Walking a nanobody through point mutations against a bacterial monooxygenase

The target is a monooxygenase from Alphaproteobacteria, and the sequence here may be only one domain of it. The binder is a nanobody. Every structure, contact and binding outcome below is computed from predicted models; nobody has measured any of it.

Target sequence: MHVLVFVRFPRPEGWDAETLYAKYKETTVLYTDIDGLLRKDYHYNPETDIGGGMYLWDDEQKARAFHQGPWMERLLANYGSEPEIDWLQIPMTTDGINHSVAVHL

Starting binder sequence: QVQLAESGGGLVQPGGSLRLSCSASGGNFGDLLLGWYRQAPGKQRELVASIYDKRRVVTNYADSVKGRFTISRDNVEKRVYLEMNNLKPEDTAVYYCNAMSPLGEYWGQGTQVTVSS

Here is the predicted structure of the unmutated complex.
């Protein structure tokens, strides 16, 4: 079962969006080489000032180990707020680039 | 556990050059995202440059240093370097070596760079 870990936190006080995006960019390459992590989208809603990340995992156990470890401490140190986290099961995926459907049951 | 030690800071005139060095011990050096950060008085710490060399070399630079600073790494000696050219007074800061992995983030103690006429 694939899982989506949907992480949200407020933009740190005193930052503009450009500052937030510069902070995001510091870690992008690191997330290209994590076992079980298929994709990370960094997100920001300028109407609500809520940022965060969407982490698509191929393995729930790997996802839980990662997100309860040093990642949480680093997120708090970098962004200053305890995040709101939703755990979504992802039973199916469509891919418009490859014109494909995958079932993860 | 990764331990980092910086060297090479100092006082330099505008237009001058410095080379910072950082040695890393412990951990798996090849898996680290290595970087240099700086913090000027009264300012937040900011990324200066980073280098990742696992599948291919990926570098990032702050816009303010692009074309003047060069980051490099020596995987055999487990070192990361910052070559700083055409230094300006606004480059005055404490420079910190940084290493990141999925398991943690590690910092050196910092080295002072002062650019003054």
């Amino acid at each position: 079962m694939h899982v989506l870990v949907f992480v949200r936190f407020p933009r740190p006080e005193g930052w503009d969006a450009e500052t937030l995006y510069a902070k995001y960019k510091e870690t992008t390459v690191l997330y290209t080489d994590i076992d079980g992590l298929l994709r990370k989208d960094y997100h920001y809603n300028p109407e609500t000032d809520i940022g965060g990340g969407m982490y698509l995992w191929d393995d729930e156990q790997k996802a839980r180990a990662f997100h309860q470890g040093p990642w949480m401490e680093r997120l708090l140190a970098n962004y200053g707020s305890e995040p709101e986290i939703d755990w979504l099961q992802i039973p199916m995926t469509t891919d418009g680039i490859n014109h494909s459907v995958a079932v993860h049951l | 556990q990764v331990q980092l030690a910086e060297s090479g800071g100092g006082l330099v005139q505008p237009g001058g050059s410095l080379r910072l060095s950082c040695s890393a011990s412990g951990g798996n050096f090849g898996d680290l995202l290595l970087g240099w950060y700086r913090q000027a008085p009264g300012k937040q710490r900011e990324l200066v440059a980073s280098i990742y060399d696992k599948r291919r070399v990926v570098t990032n630079y702050a816009d303010s240093v692009k074309g003047r600073f060069t980051i490099s790494r020596d995987n055999v000696e487990k070192r990361v370097y910052l070559e700083m050219n055409n230094l300006k007074p606004e480059d005055t800061a404490v420079y910190y070596c940084n290493a990141m992995s999925p398991l943690g983030e590690y910092w050196g103690q910092g080295t002072q760079v002062t650019v003054s006429s």

The starting design sits mostly on one target helix and the loop after it. In CDR1, binder L33 packs against target V29. The framework contributes Y37, which hydrogen-bonds to target E26, and L47, which packs on the same residue. In CDR2, Y52 contacts target V29 and D33 and hydrogen-bonds to D33, R55 forms a salt bridge with D33, K54 leans on D33, and V58 covers V29. In CDR3, P102 rests on target L30. So the site mixes greasy helix surface with acidic spots at E26 and D33. Each variant below is compared with the running best at that point.

1. L103→V, in CDR3 of the binder — predicted call: no difference. The leucine only grazes target P70, and so does the valine. Nearby, binder E105 picks up a salt bridge with target R74, yet the prediction doesn't move. My inference is that trimming a side chain with so little contact costs little. The running best stays as the starting design.

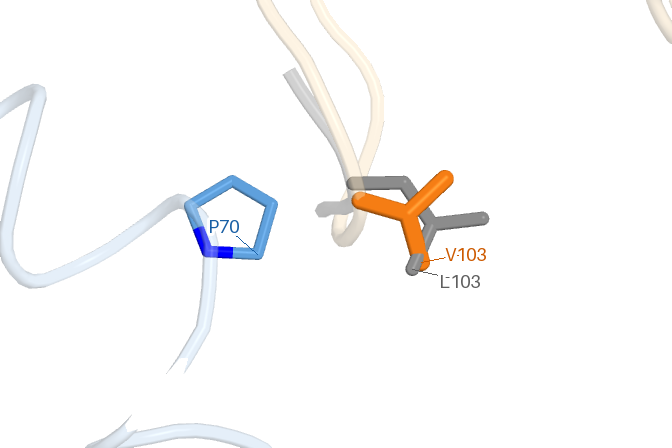
Close-up of L103→V on the binder, with target P70 in blue, the old side chain in gray and the new one in orange. In every panel, a dashed line is a polar contact in that particular model; some don't hold up in repeat predictions, and the text doesn't count them.

2. Predicted binding to the target under R55→T, in CDR2, is improved. The old arginine makes a salt bridge with target D33; the threonine hydrogen-bonds to D33 and packs on it instead. Next door, binder R56 now forms its own salt bridge with D33 and a hydrogen bond to target T32, while K54 hydrogen-bonds to the backbone of D33. Probably the smaller, uncharged threonine leaves D33 more accessible to these neighbors. R55→T is carried forward.

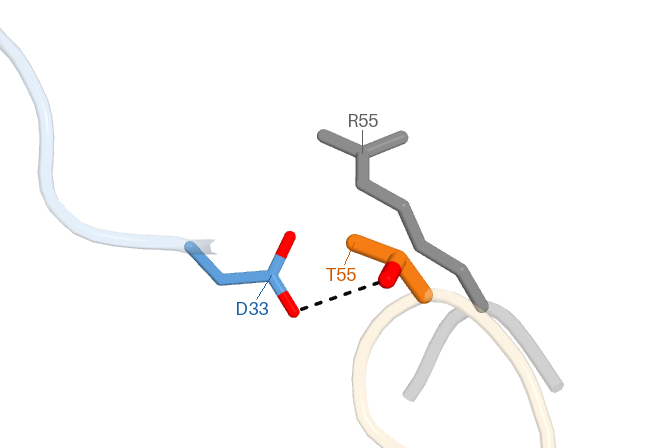
Close-up of R55→T on the binder, with target D33.

3. What R56→K/S101→G does, basically, is reduce predicted binding. R56 is in CDR2 and S101 in CDR3. The arginine's bonds to target T32 and D33 vanish, and the lysine finds no steady partner. At 101, the backbone hydrogen bond to target R74 is lost. Binder M100 and L47 gain packing, but L33 and Y52 lose theirs on target L30. Lysine keeps the positive charge but has fewer hydrogen-bonding groups than arginine, which may contribute. With two mutations together, the blame can't be divided here. The running best is unchanged.

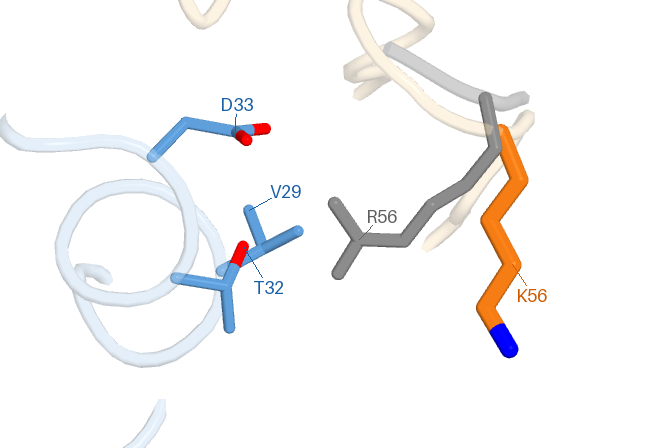
Close-up of R56→K on the binder, with target V29, T32 and D33.

4. Engagement of the target by the L33→V variant wanes sharply in the prediction. In the running best, this CDR1 leucine packs on target V29 and L30. With valine, the model offers no placement worth trusting, so there are no new contacts to read. A plausible reason is that the shorter side chain fills the space beside V29 and L30 less well. Leucine stays.

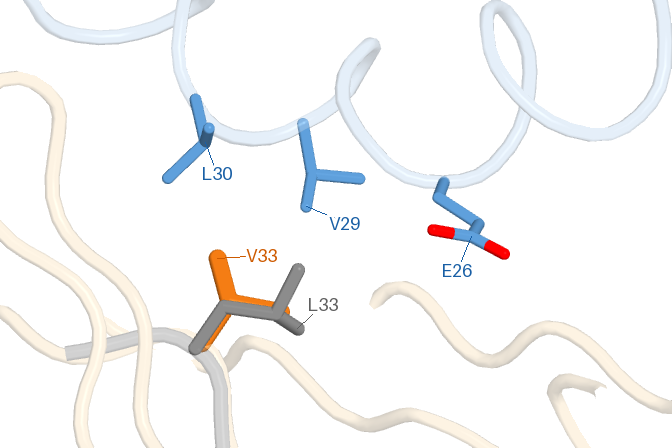
Close-up of L33→V on the binder, with target E26, V29 and L30.

5. Variant S101→G on the binder: predicted affinity decreased relative to the running best. This is the CDR3 mutation from the earlier pair, now alone. The backbone hydrogen bond to target R74 survives this time, but L33 and Y52 lose their packing on target L30, and P102 loses Y31. New packing by M100 on T27 and R74, and by L47 on E26, doesn't compensate. Glycine is more flexible than serine, so the loop may be settling differently. The mutation is dropped.

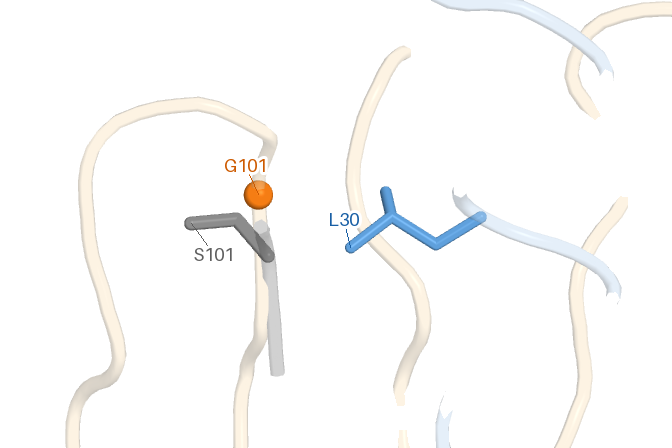
Close-up of S101→G on the binder, with target L30.

6. Y52→Q/E105→D, when placed in the running best, unfavorably shifts predicted binding to the target. Tyrosine 52, in CDR2, packs on target V29, L30 and D33 and hydrogen-bonds to D33. Glutamine keeps only V29, adding a hydrogen bond to its backbone. In CDR3, D105 gains a salt bridge with target R74, where the glutamate made only slight contact. Meanwhile R56 loses its bonds to T32 and D33. Losing the aromatic ring at 52 is a likely cost, but the pair isn't separated. Neither mutation is kept.

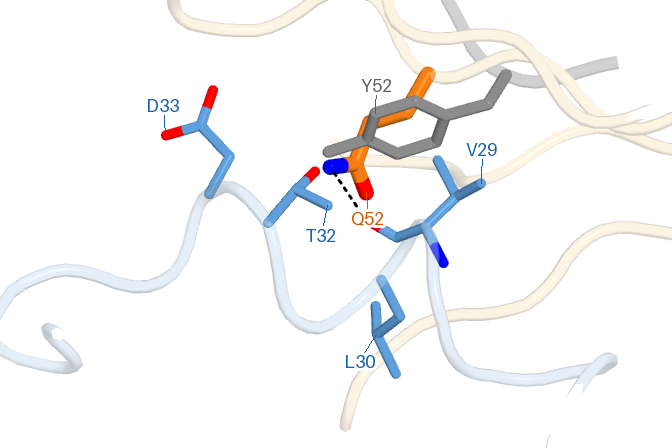
Close-up of Y52→Q on the binder, with target V29, L30, T32 and D33.

7. L33→Y — predicted call: far worse. This is the CDR1 position beside target V29 and L30 again, now with a larger, aromatic side chain carrying a hydroxyl. Once more the model can't settle on a reliable arrangement, so the contacts can't say what went wrong. Since valine is smaller and tyrosine bigger, the inference that fits both is that this spot is particular about size. Leucine remains in the running best.

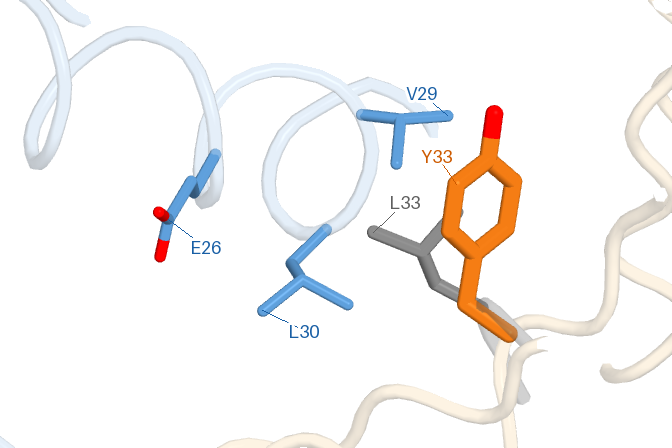
Close-up of L33→Y on the binder, with target E26, V29 and L30.

8. Predicted binding to the target under G104→A, in CDR3, is improved. The glycine lies at the edge of target R74, and the alanine touches it just as lightly. The contacts don't explain the gain. G104→A joins R55→T in the running best.

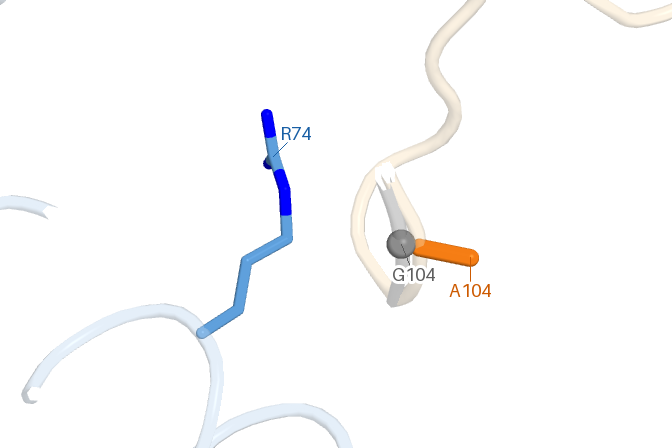
Close-up of G104→A on the binder, with target R74.

9. What V58→L does, basically, is reduce predicted binding. Both side chains, in CDR2, pack on target V29, so the direct contact looks intact. The losses are among its neighbors: K54 drops its hydrogen bond to the backbone of D33, T55 stops packing on D33, and R56 loses its hydrogen bond to T32. The bulkier leucine may be disturbing the rest of CDR2. Valine stays.

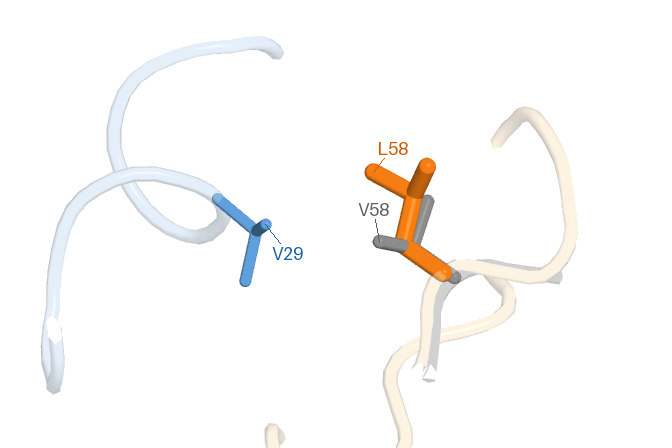
Close-up of V58→L on the binder, with target V29.

10. Engagement of the target by the T55→I/P102→L variant wanes badly in the prediction. In CDR2, isoleucine still packs on target D33 but, having no hydroxyl, loses threonine's hydrogen bond. In CDR3, L102 keeps the proline's contacts with L30, Y31, I34 and F66. Y52 also lets go of D33, while K54 trades its backbone hydrogen bond for a salt bridge with that residue. The lost polar contact at D33 is a reasonable suspect, though the two mutations came together. Both are dropped.

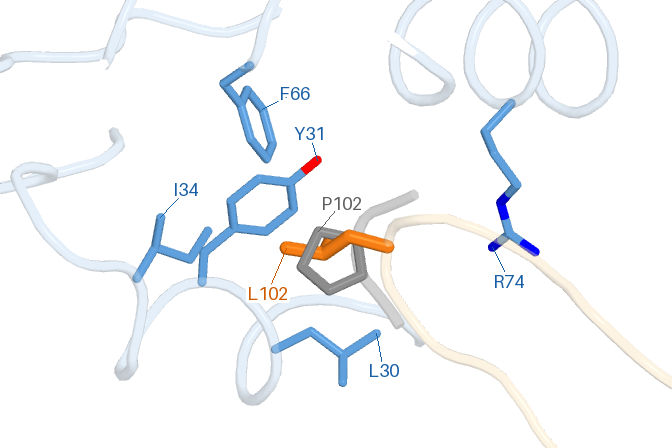
Close-up of P102→L on the binder, with target L30, Y31, I34, F66 and R74.

11. Variant E105→W on the binder: predicted affinity decreased relative to the running best. The CDR3 glutamate now holds a salt bridge with target R74. Tryptophan replaces it with packing on T27, R74 and N78, and P102 loses Y31. More surface contact apparently doesn't make up for losing the negative charge opposite an arginine. Glutamate stays.

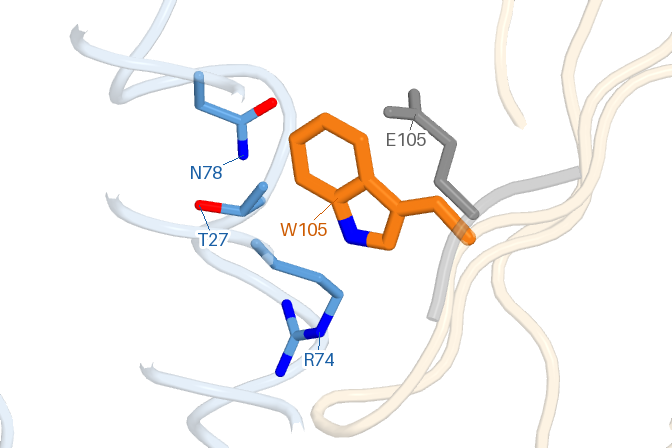
Close-up of E105→W on the binder, with target T27, R74 and N78.

12. Y52→P, when placed in the running best, shifts predicted binding to the target very unfavorably. The CDR2 tyrosine's packing on V29, L30 and D33, and its hydrogen bond to D33, have no readable replacement, because the model yields no dependable pose. Proline has neither the aromatic ring nor the hydroxyl, which likely matters. Tyrosine stays.

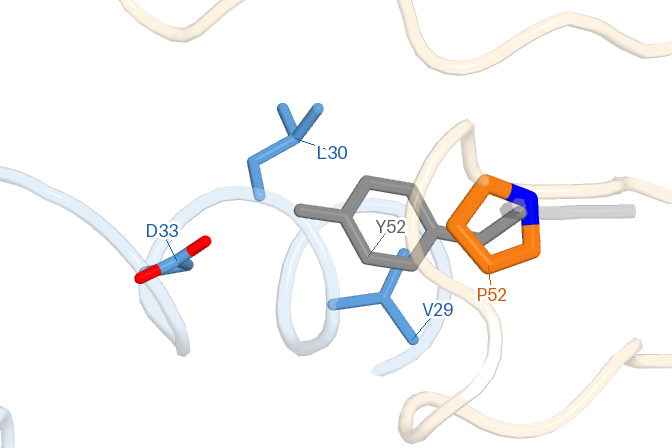
Close-up of Y52→P on the binder, with target V29, L30 and D33.

13. P102→E — predicted call: worse. The CDR3 proline packs on target L30, Y31, I34 and F66. Glutamate still reaches all of these except L30. A charged side chain is probably a poor match for such a largely greasy patch. Proline stays.

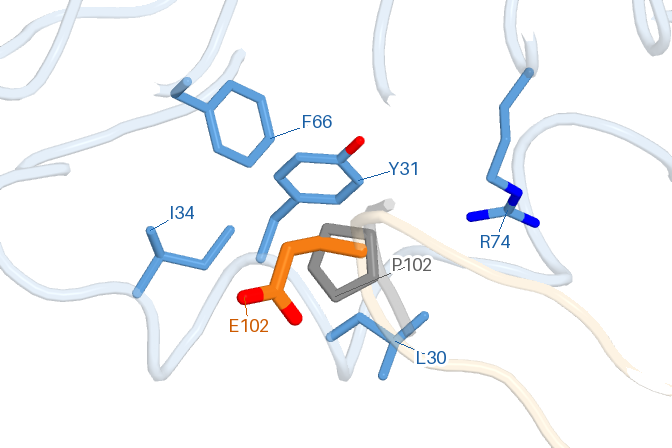
Close-up of P102→E on the binder, with target L30, Y31, I34, F66 and R74.

14. Predicted binding to the target under D53→T/L103→F is improved. Residue 53, in CDR2, has no steady target contact before or after. In CDR3, leucine 103 packs on target F66 and W71; phenylalanine keeps both and adds P70, while P102 lets go of I34. The larger aromatic surface offers a plausible reason, but D53→T wasn't tested alone, so its share is unknown. Both mutations are carried forward.

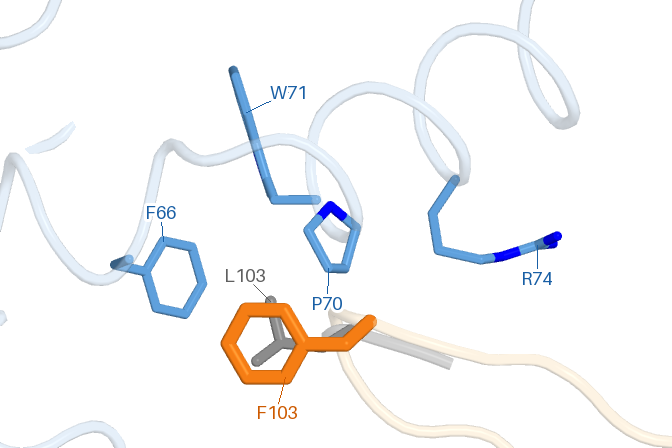
Close-up of L103→F on the binder, with target F66, P70, W71 and R74.

15. What P102→K does, basically, is reduce predicted binding by a lot. The CDR3 lysine packs on target I34 and F66 but gives up L30 and Y31. Its backbone, and that of S101, hydrogen-bond to target R74, while E105 loses its salt bridge and packing there. As with glutamate, charge seems ill suited to this patch. Proline stays.

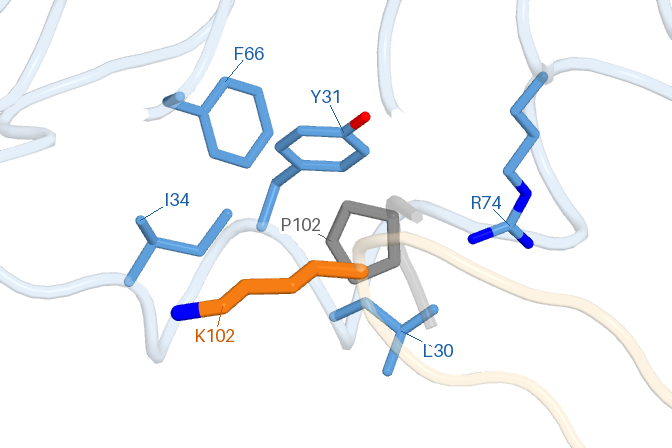
Close-up of P102→K on the binder, with target L30, Y31, I34, F66 and R74.

16. Engagement of the target by the Y52→M/P102→V variant wanes heavily in the prediction. In CDR2, methionine keeps V29 and L30 but loses D33 entirely. In CDR3, V102 matches the proline's contacts with L30, Y31 and F66. R56 also loses T32 and D33, and Y37 its hydrogen bond to E26. The missing tyrosine hydroxyl may well contribute, though the pair leaves that open. Neither is kept.

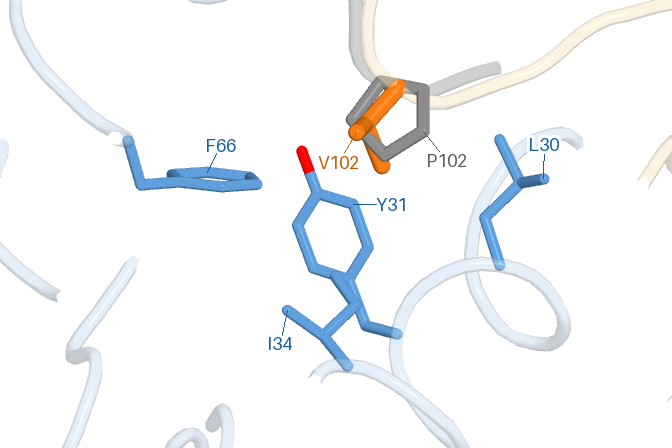
Close-up of P102→V on the binder, with target L30, Y31, I34 and F66.

17. Variant L33→F/P102→L on the binder: predicted affinity decreased greatly relative to the running best. Phenylalanine in CDR1 is bulky like tyrosine but has no hydroxyl; leucine in CDR3 stays apolar. The model gives no believable pose for either, so no contact explains the drop, and the two can't be separated. Both positions revert.

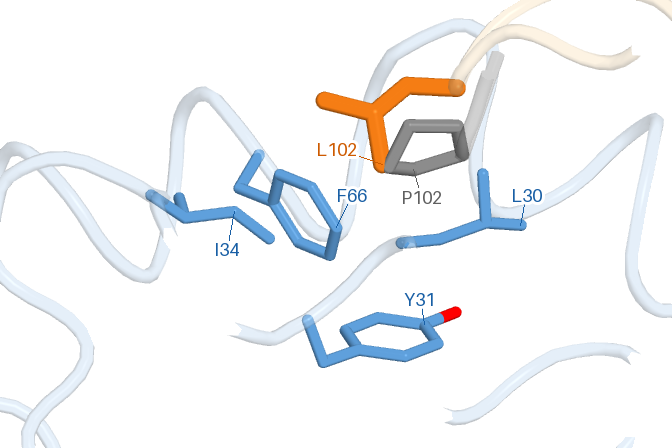
Close-up of P102→L on the binder, with target L30, Y31, I34 and F66.

The overall best is therefore the variant carrying R55→T, G104→A, D53→T and L103→F, predicted to bind far better than the starting design.

Final binder sequence: QVQLAESGGGLVQPGGSLRLSCSASGGNFGDLLLGWYRQAPGKQRELVASIYTKTRVVTNYADSVKGRFTISRDNVEKRVYLEMNNLKPEDTAVYYCNAMSPFAEYWGQGTQVTVSS

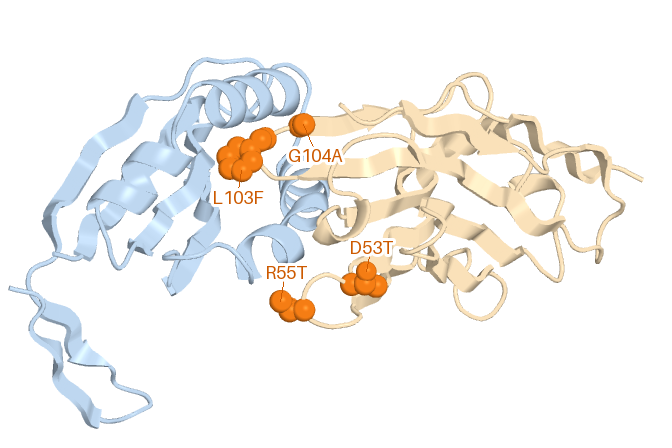
The whole final complex, target in pale blue and binder in pale orange, with the side chains that differ from the start as orange spheres.

What does this target want from a binder? Against V29 and L30, the predictions favor leucine at 33, with valine and tyrosine each far worse alone, and valine rather than leucine at 58. At 52 they favor tyrosine, which combines ring packing with a hydrogen bond to D33; proline fails alone, glutamine and methionine only in pairs. Around D33, they favor a small hydroxyl side chain at 55 beside arginine at 56, though isoleucine and lysine were tried there only in combination.

In CDR3, the predictions favor proline at 102 and disfavor charge there; leucine and valine appeared only within losing pairs, so they remain unsettled. Phenylalanine at 103 looks suited to F66, P70 and W71, with the caveat that it arrived with D53→T. Opposite R74, an acidic residue at 105 is favored over tryptophan. Glycine is best avoided at 101, and alanine is preferred at 104 for reasons the contacts don't show.